Designing a minibinder against a DUF3828 domain-containing protein

The target is a DUF3828 domain-containing protein: MRKLFPLLLLATALHQPLALADCTSSPKPVAEAFYNWYLESFSNEKDPITDDLPHLQQYVTEALIGRIKKQMSSPEGLEEDYFLKTQDYMDEWLTRIKVSEPQVQGTSARESVTLGNTPDTTQIVDLLLVKDKGCWKINEVLATTDQSE

The starting binder is: MSASLEALLERFIEEIRKSPSRKEFRRLRQKLLEELSSDPGVSPEEIKEVLREFFKRFKRIRQEEEERKEQ

Every statement about binding comes from a prediction of the interface, so structures and outcomes alike are computed, not measured.

Design 1. In the binder, the mutations are arginine 26 to tyrosine and arginine 62 to methionine. Arg26 lies against target Asp88 and Tyr89 and forms a salt bridge with Asp91, while Arg62 pairs with target Glu45 and Asp47. Predicted binding is much weaker. No reliable complex emerges, probably because neutral side chains cannot replace the charge pairing. The starting binder remains the working design.

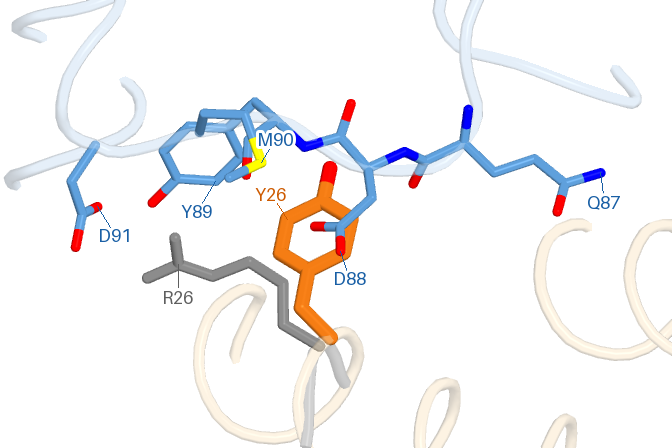
Arginine 26 to tyrosine, overlaid on the earlier pose near target Asp88, Tyr89 and Asp91, with the old side chain gray, the new one orange and target residues blue. Throughout, dashed lines are the polar contacts of just the one model drawn; the text counts only contacts that most of the models share.

Design 2. This design changes serine 21 to arginine and leucine 51 to isoleucine. The original residues only graze target Glu45 and Gln87, respectively. The predicted effect is negative, and neither mutation is kept. Arg21 rests against target Glu45 and Ile51 remains marginal, so the contacts do not explain the decline.

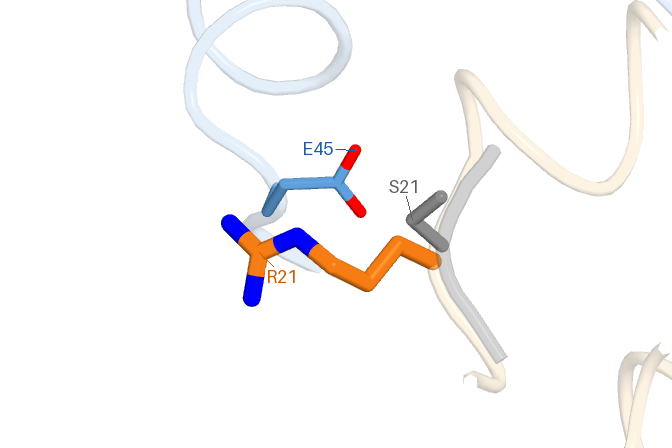
Serine 21 to arginine, beside target Glu45.

Design 3. Lysine 56 to leucine is paired with glutamate 66 to glutamine. Lys56 hydrogen-bonds to the backbone of target Glu76 and touches Glu79; Glu66 sits near the similarly charged target Asp51. Predicted binding is essentially unchanged, and the working design stays. Both new residues make only faint contact, and binder Phe55 loses touch with target Leu78. Relief of charge repulsion may offset the lost contacts.

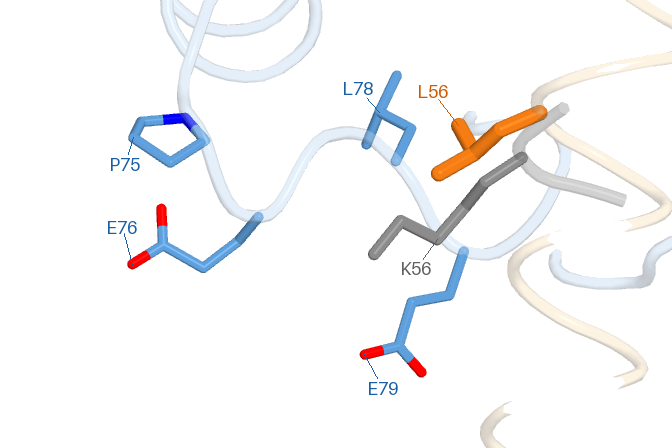
Lysine 56 to leucine, near target Glu76, Leu78 and Glu79.

Design 4. The mutations are arginine 22 to leucine, arginine 26 to isoleucine and arginine 52 to leucine. These arginines form salt bridges with target Asp47, Asp91 and Glu79, respectively. The set is predicted to be very damaging. The binder cannot be placed with confidence, plausibly because so much of its attraction to the acidic surface goes at once.

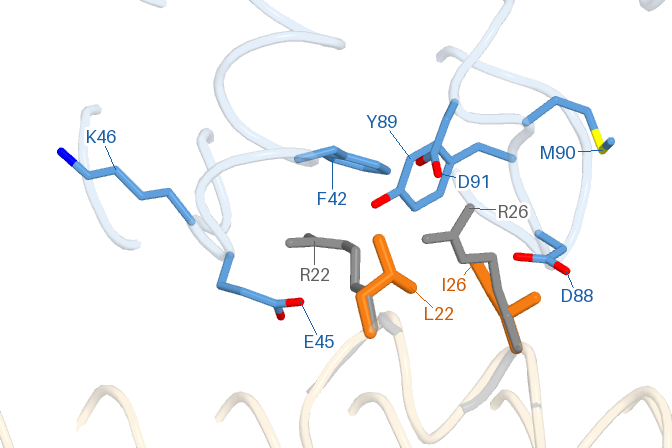
Arginine 22 to leucine and arginine 26 to isoleucine, overlaid on the earlier pose near target Phe42, Tyr89 and Asp91.

Design 5. Serine 21 to glutamate comes with arginine 62 to asparagine. Ser21 brushes target Glu45, and Arg62 pairs with target Glu45 and Asp47. Predicted binding is reduced. Glu21 puts a negative charge beside target Glu45, Asn62 makes no lasting contact, and target Asp47 trades binder Arg22 for Lys59. A more negative binder probably suits this acidic loop less well.

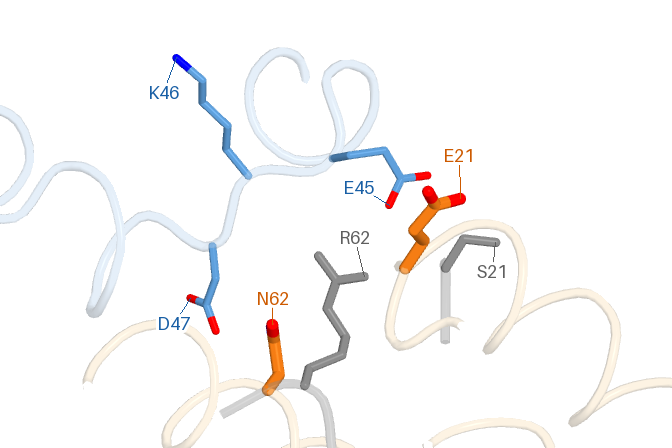
Arginine 62 to asparagine and serine 21 to glutamate, near target Glu45 and Asp47.

Design 6. Here the mutations are glutamine 30 to lysine, glutamine 63 to leucine and glutamate 66 to alanine. Neither glutamine has a steady target contact, and Glu66 lies near target Asp51. Predicted binding is stronger, and this becomes the working design. Leu63 nestles against target Lys69 and Met72, Ala66 meets target Thr50, and Lys30 stays free. Binder Arg22 moves its salt bridge from target Asp47 to Asp88. New nonpolar contact and reduced repulsion may both help, though no mutation is isolated.

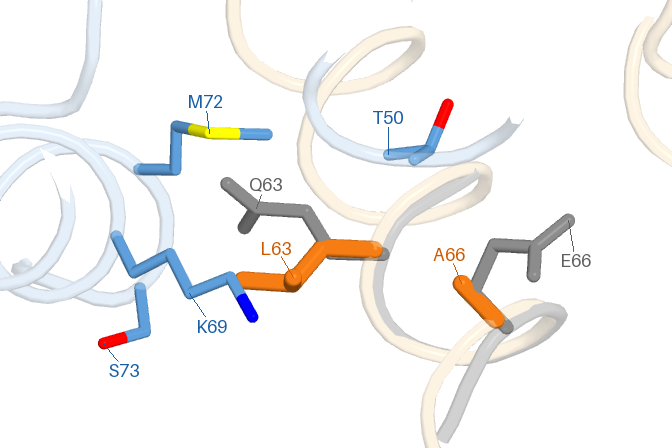
Glutamine 63 to leucine and glutamate 66 to alanine, near target Thr50, Lys69 and Met72, with the old binder overlaid on the new pose.

Design 7. Arginine 29 to histidine joins arginine 60 to asparagine. Arg29 hydrogen-bonds to target Gln87, and Arg60 to the backbone of target Ser74. The predicted effect is strongly negative. His29 keeps its bond, but Asn60 only skims target Met72, and binder Arg22 swings back from target Asp88 to Asp47. Asparagine may be too short to reach the backbone, although the histidine could also contribute.

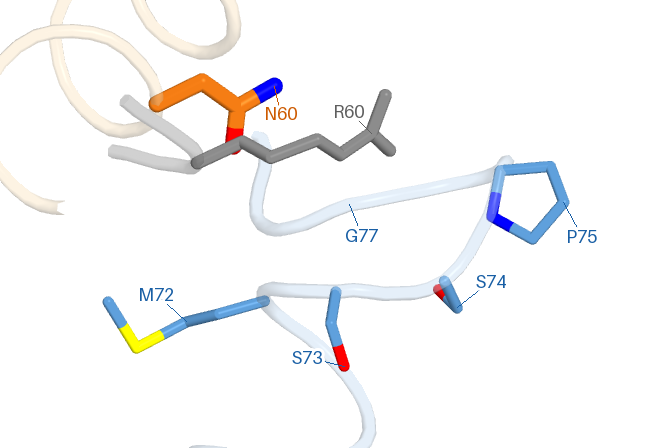
Arginine 60 to asparagine, near target Met72 and Ser74.

Design 8. This design changes arginine 22 to valine and arginine 29 to tyrosine. Arg22 touches target Phe42 and Glu45 and pairs with Asp88; Arg29 bonds to target Gln87. Predicted binding is improved, and both mutations enter the working design. Val22 fits against target Phe42, Glu45 and Asp47, and Tyr29 lies over target Gln87 and Asp88. Binder Arg26 regains its bonds to target Asp91 and the Tyr89 backbone. The new packing may settle this helix in a position that suits Arg26.

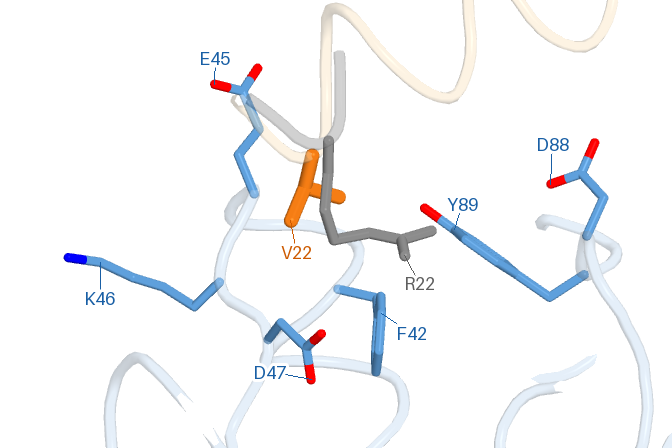
Arginine 22 to valine, near target Phe42, Glu45 and Asp47.

Design 9. The mutations are leucine 51 to phenylalanine, arginine 52 to lysine, phenylalanine 55 to methionine and arginine 60 to leucine. Leu51 grazes target Gln87, Arg52 touches target Glu79, Phe55 covers target Leu78 through Asp81 and Gln87, and Arg60 bonds to target Ser74. Predicted binding is weaker. Positions 51 and 52 keep their contacts, but Met55 misses target Leu78 and Asp81, and Leu60 simply leans on target Ser73. Losing the ring and the hydrogen bond probably matters, even though binder Lys59 takes up the vacated packing.

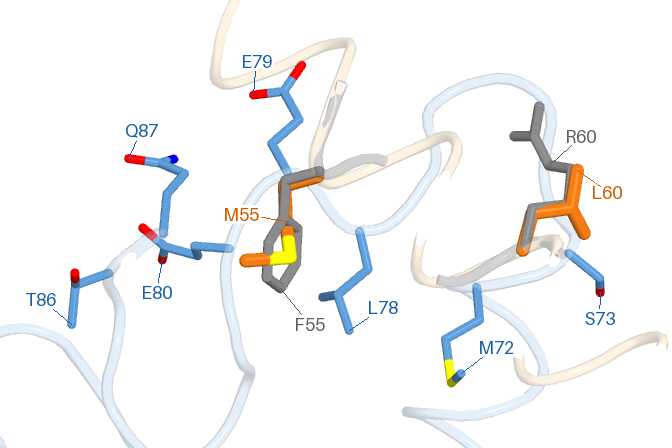
Phenylalanine 55 to methionine and arginine 60 to leucine, near target Ser73, Leu78 and Glu79.

Design 10. This design combines arginine 52 to tyrosine, phenylalanine 55 to serine, arginine 60 to threonine and arginine 62 to lysine. Arg52 and Phe55 meet the target loop around Glu79, Arg60 bonds to target Ser74, and Arg62 now engages target Thr50 and Asp51. Predicted binding is greatly reduced, with no dependable pose. Serine is unlikely to fill the ring's space, and the shorter residues at 60 and 62 may miss their partners.

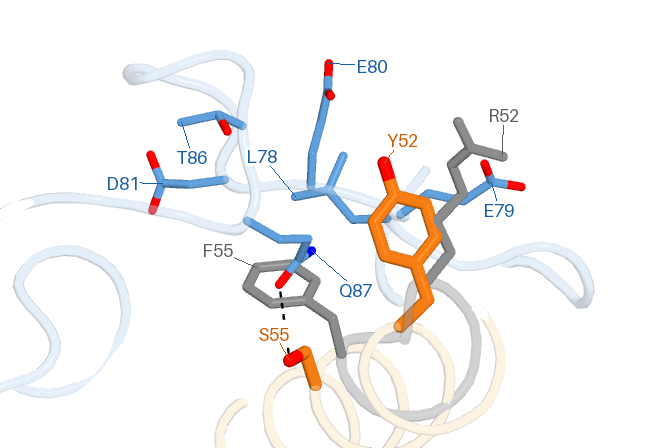
Phenylalanine 55 to serine and arginine 52 to tyrosine, near target Leu78, Glu79 and Gln87.

Design 11. Arginine 26 to tryptophan accompanies arginine 60 to histidine and alanine 66 to serine. Arg26 pairs with target Asp88 and Asp91 and hydrogen-bonds to Tyr89; Arg60 bonds to target Ser74, and Ala66 touches target Thr50. The combination is predicted to be highly damaging. Trp26 covers target Gln87 through Tyr89, His60 meets target Ser73, and Ser66 stays on target Thr50. Packing alone seems a poor substitute for the arginines' polar bonds.

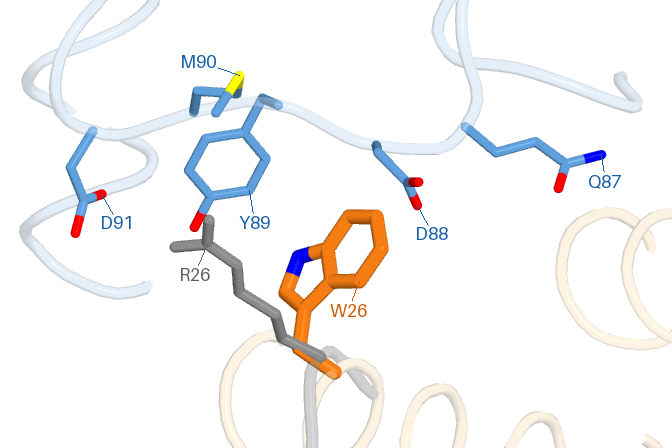
Arginine 26 to tryptophan, near target Asp88, Tyr89 and Asp91.

Design 12. The mutations are proline 20 to leucine, phenylalanine 25 to tyrosine, phenylalanine 58 to tyrosine and lysine 59 to alanine. Pro20 and Phe58 have no steady target partner, Phe25 brushes target Gln87, and Lys59 pairs with target Asp47 and touches Met72. The predicted effect is positive, making this the working design. Tyr25 hydrogen-bonds to the backbone of target Gln87, Ala59 hardly reaches target Met72, and Leu20 and Tyr58 remain unengaged. The Tyr25 hydroxyl is a plausible contributor, but its effect cannot be separated from the others.

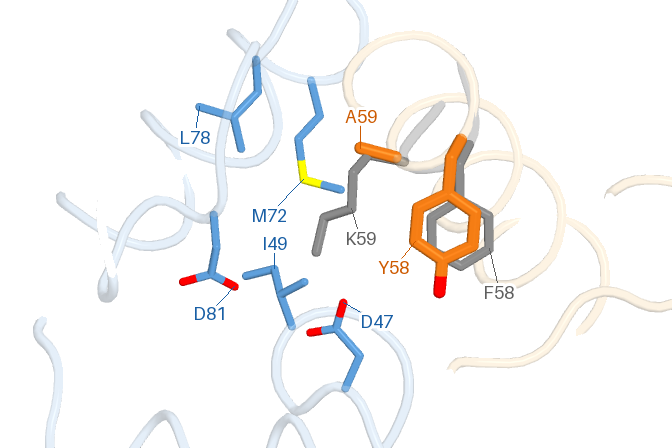
Lysine 59 to alanine and phenylalanine 58 to tyrosine, near target Asp47, Met72 and Asp81.

Design 13. This design changes arginine 26 to methionine, tyrosine 29 to asparagine, leucine 63 to aspartate and alanine 66 to histidine. Arg26 and Tyr29 hold the target stretch from Gln87 to Asp91, Leu63 contacts target Lys69 and Met72, and Ala66 meets target Thr50. Predicted binding is far weaker. The modelled placement is uncertain, probably because charge pairing and packing are disturbed across both contacting helices.

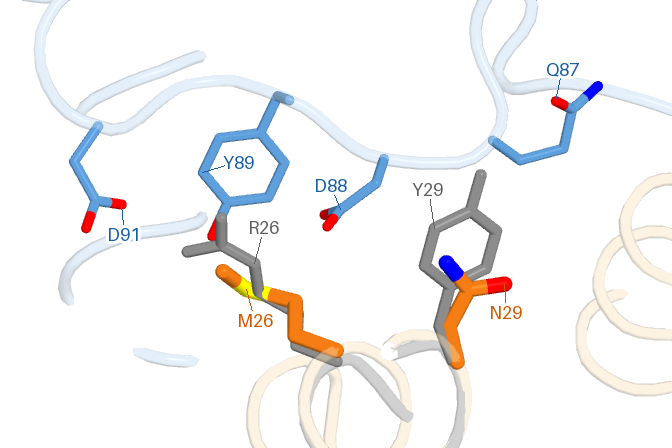
Arginine 26 to methionine and tyrosine 29 to asparagine, overlaid on the earlier pose near target Gln87, Asp88 and Asp91.

Design 14. Arginine 26 to threonine comes with phenylalanine 55 to asparagine, lysine 56 to valine and arginine 60 to phenylalanine. Arg26 pairs with target Asp88 and Asp91, while the others line the target loop from Ser74 to Asp81. The predicted effect is severely negative, and no trustworthy complex results. Since losing Lys56 is tolerated in design 3, the other mutations are the likelier causes.

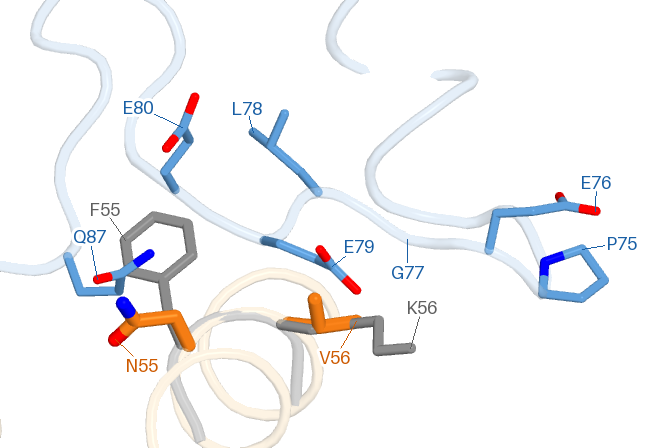
Phenylalanine 55 to asparagine and lysine 56 to valine, overlaid on the earlier pose near target Glu76, Leu78 and Glu79.

Design 15. Tyrosine 25 to asparagine is paired with phenylalanine 55 to glutamate. Tyr25 bonds to the backbone of target Gln87, and Phe55 spans target Leu78 through Asp81 and Gln87. Predicted binding is sharply reduced. Asn25 has no stable contact, Glu55 retains only target Glu79 and Gln87, and binder Arg62 shifts from target Thr50 and Asp51 to Asp47. The likely costs are the lost hydrogen bond and an acid replacing a ring beside an acidic loop.

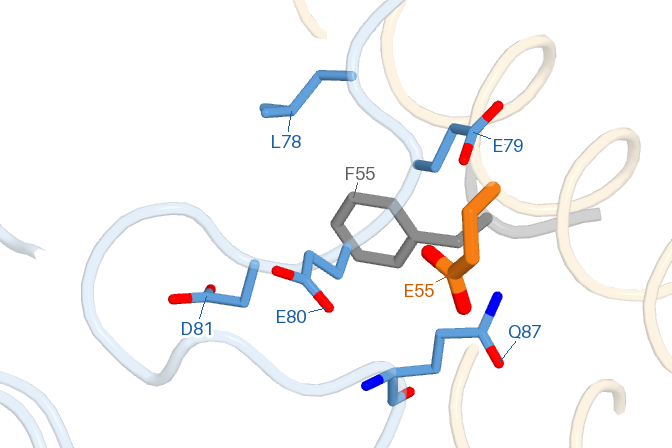
Phenylalanine 55 to glutamate, near target Glu79, Glu80 and Asp81.

Design 16. The mutations are lysine 23 to proline, arginine 26 to glutamine and arginine 52 to tyrosine. Lys23 touches target Glu45, Arg26 pairs with target Asp88 and Asp91, and Arg52 rests on target Glu79. Together they are predicted to be very damaging. Pro23 and Tyr52 keep those contacts, with Tyr52 adding target Gln87. Gln26 hydrogen-bonds to target Asp88 and touches Tyr89, but cannot form salt bridges. The missing charge probably matters, and proline may also disturb its helix.

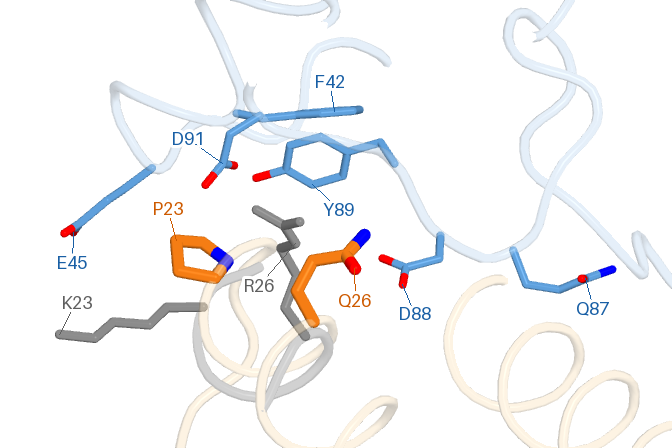
Arginine 26 to glutamine and lysine 23 to proline, near target Glu45, Asp88 and Asp91.

Design 17. This design combines glutamate 6 to arginine, lysine 23 to glutamate, lysine 31 to alanine and isoleucine 61 to glycine. Only Lys23 has a steady partner, target Glu45. Predicted binding is weaker. Glu23 now holds a like charge against that residue, and binder Arg62 loses its bond to target Thr50, although binder Lys56 and Tyr58 gain polar contacts. Repulsion is one likely cause; glycine may also loosen its helix.

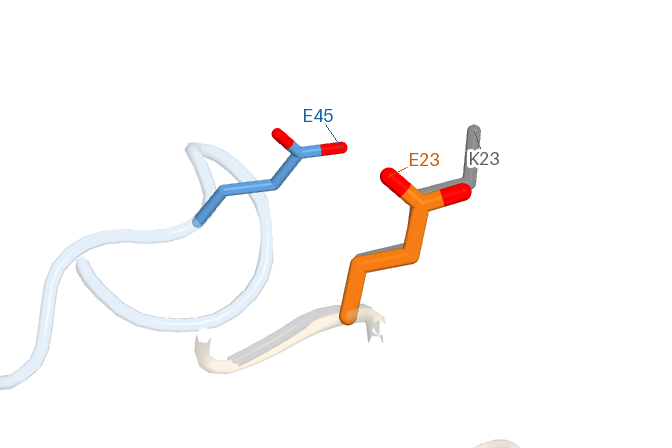
Lysine 23 to glutamate, beside target Glu45.

Design 18. Tyrosine 25 to aspartate joins lysine 56 to leucine and arginine 62 to histidine. Tyr25 and Lys56 bond to the target backbone at Gln87 and Glu76, respectively, and Arg62 engages target Thr50 and Asp51. Predicted binding is much reduced, and the binder finds no convincing position. Given design 3, suspicion falls mainly on the added acid at 25 and the lost arginine at 62.

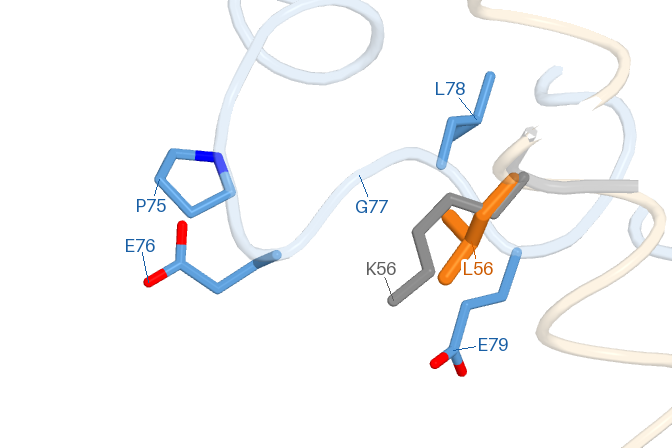
Lysine 56 to leucine, overlaid on the earlier pose near target Glu76, Gly77 and Glu79.

Design 19. The mutations are lysine 23 to tryptophan, arginine 26 to glutamate and leucine 63 to aspartate. Lys23 meets target Glu45, Arg26 pairs with target Asp88 and Asp91, and Leu63 lies against target Lys69 and Met72. The predicted effect is strongly negative, leaving no reliable contacts to inspect. Glu26 would probably repel the target aspartates, while Asp63 would give up nonpolar packing.

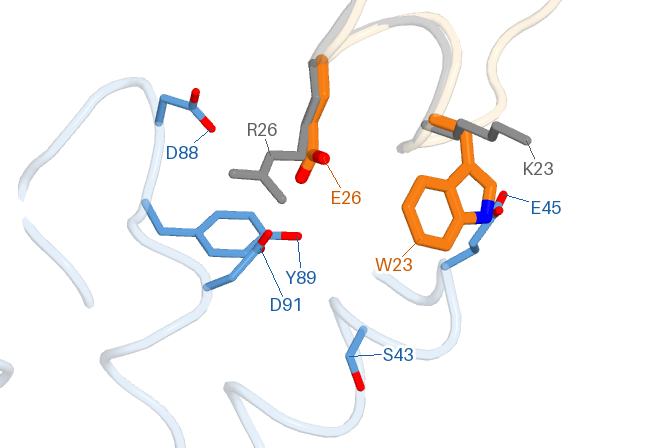
Arginine 26 to glutamate and lysine 23 to tryptophan, overlaid on the earlier pose near target Glu45, Asp88 and Asp91.

The best overall is design 12, which also carries the mutations of designs 6 and 8. Its interface is confidently modelled, and its predicted binding is far stronger than that of the starting binder.

Its sequence is: MSASLEALLERFIEEIRKSLSVKEYRRLYKKLLEELSSDPGVSPEEIKEVLREFFKRYARIRLEEAERKEQ

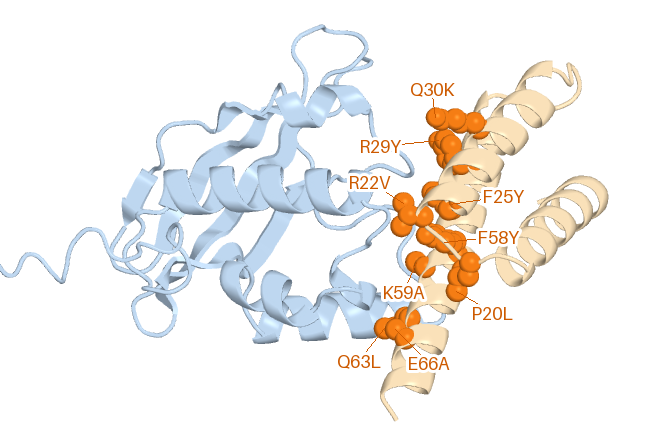
The whole final complex, with the target pale blue, the binder pale orange and side chains that differ from the start as orange spheres.

The predictions favor a binder that meets this acidic surface with well-placed arginines and close packing around them. On the binder's second helix, Arg26 pairs with target Asp88 and Asp91 and hydrogen-bonds to Tyr89. Every design that replaces it has much weaker predicted binding, though each carries other mutations too. Around it, the favored residues are a compact valine at 22 against target Phe42, a tyrosine at 25 reaching the backbone of target Gln87, and a tyrosine at 29 over target Gln87 and Asp88.

On the third helix, the predictions favor a phenylalanine ring at 55 across target Leu78 through Asp81, an arginine at 60 reaching the backbone of target Ser74, and an arginine at 62 for target Thr50 and Asp51. A nonpolar leucine at 63 suits target Lys69 and Met72, and a small alanine at 66 fits against target Thr50.

The predictions argue against acidic residues at binder positions 21, 23, 25, 26, 55 and 63, small polar replacements for Phe55, and giving up the arginines at 26, 60 and 62, with the caution that all of this is inferred from combined mutations. Positive charge seems to count by where it sits: the best design does without Arg22, Arg29 and Lys59.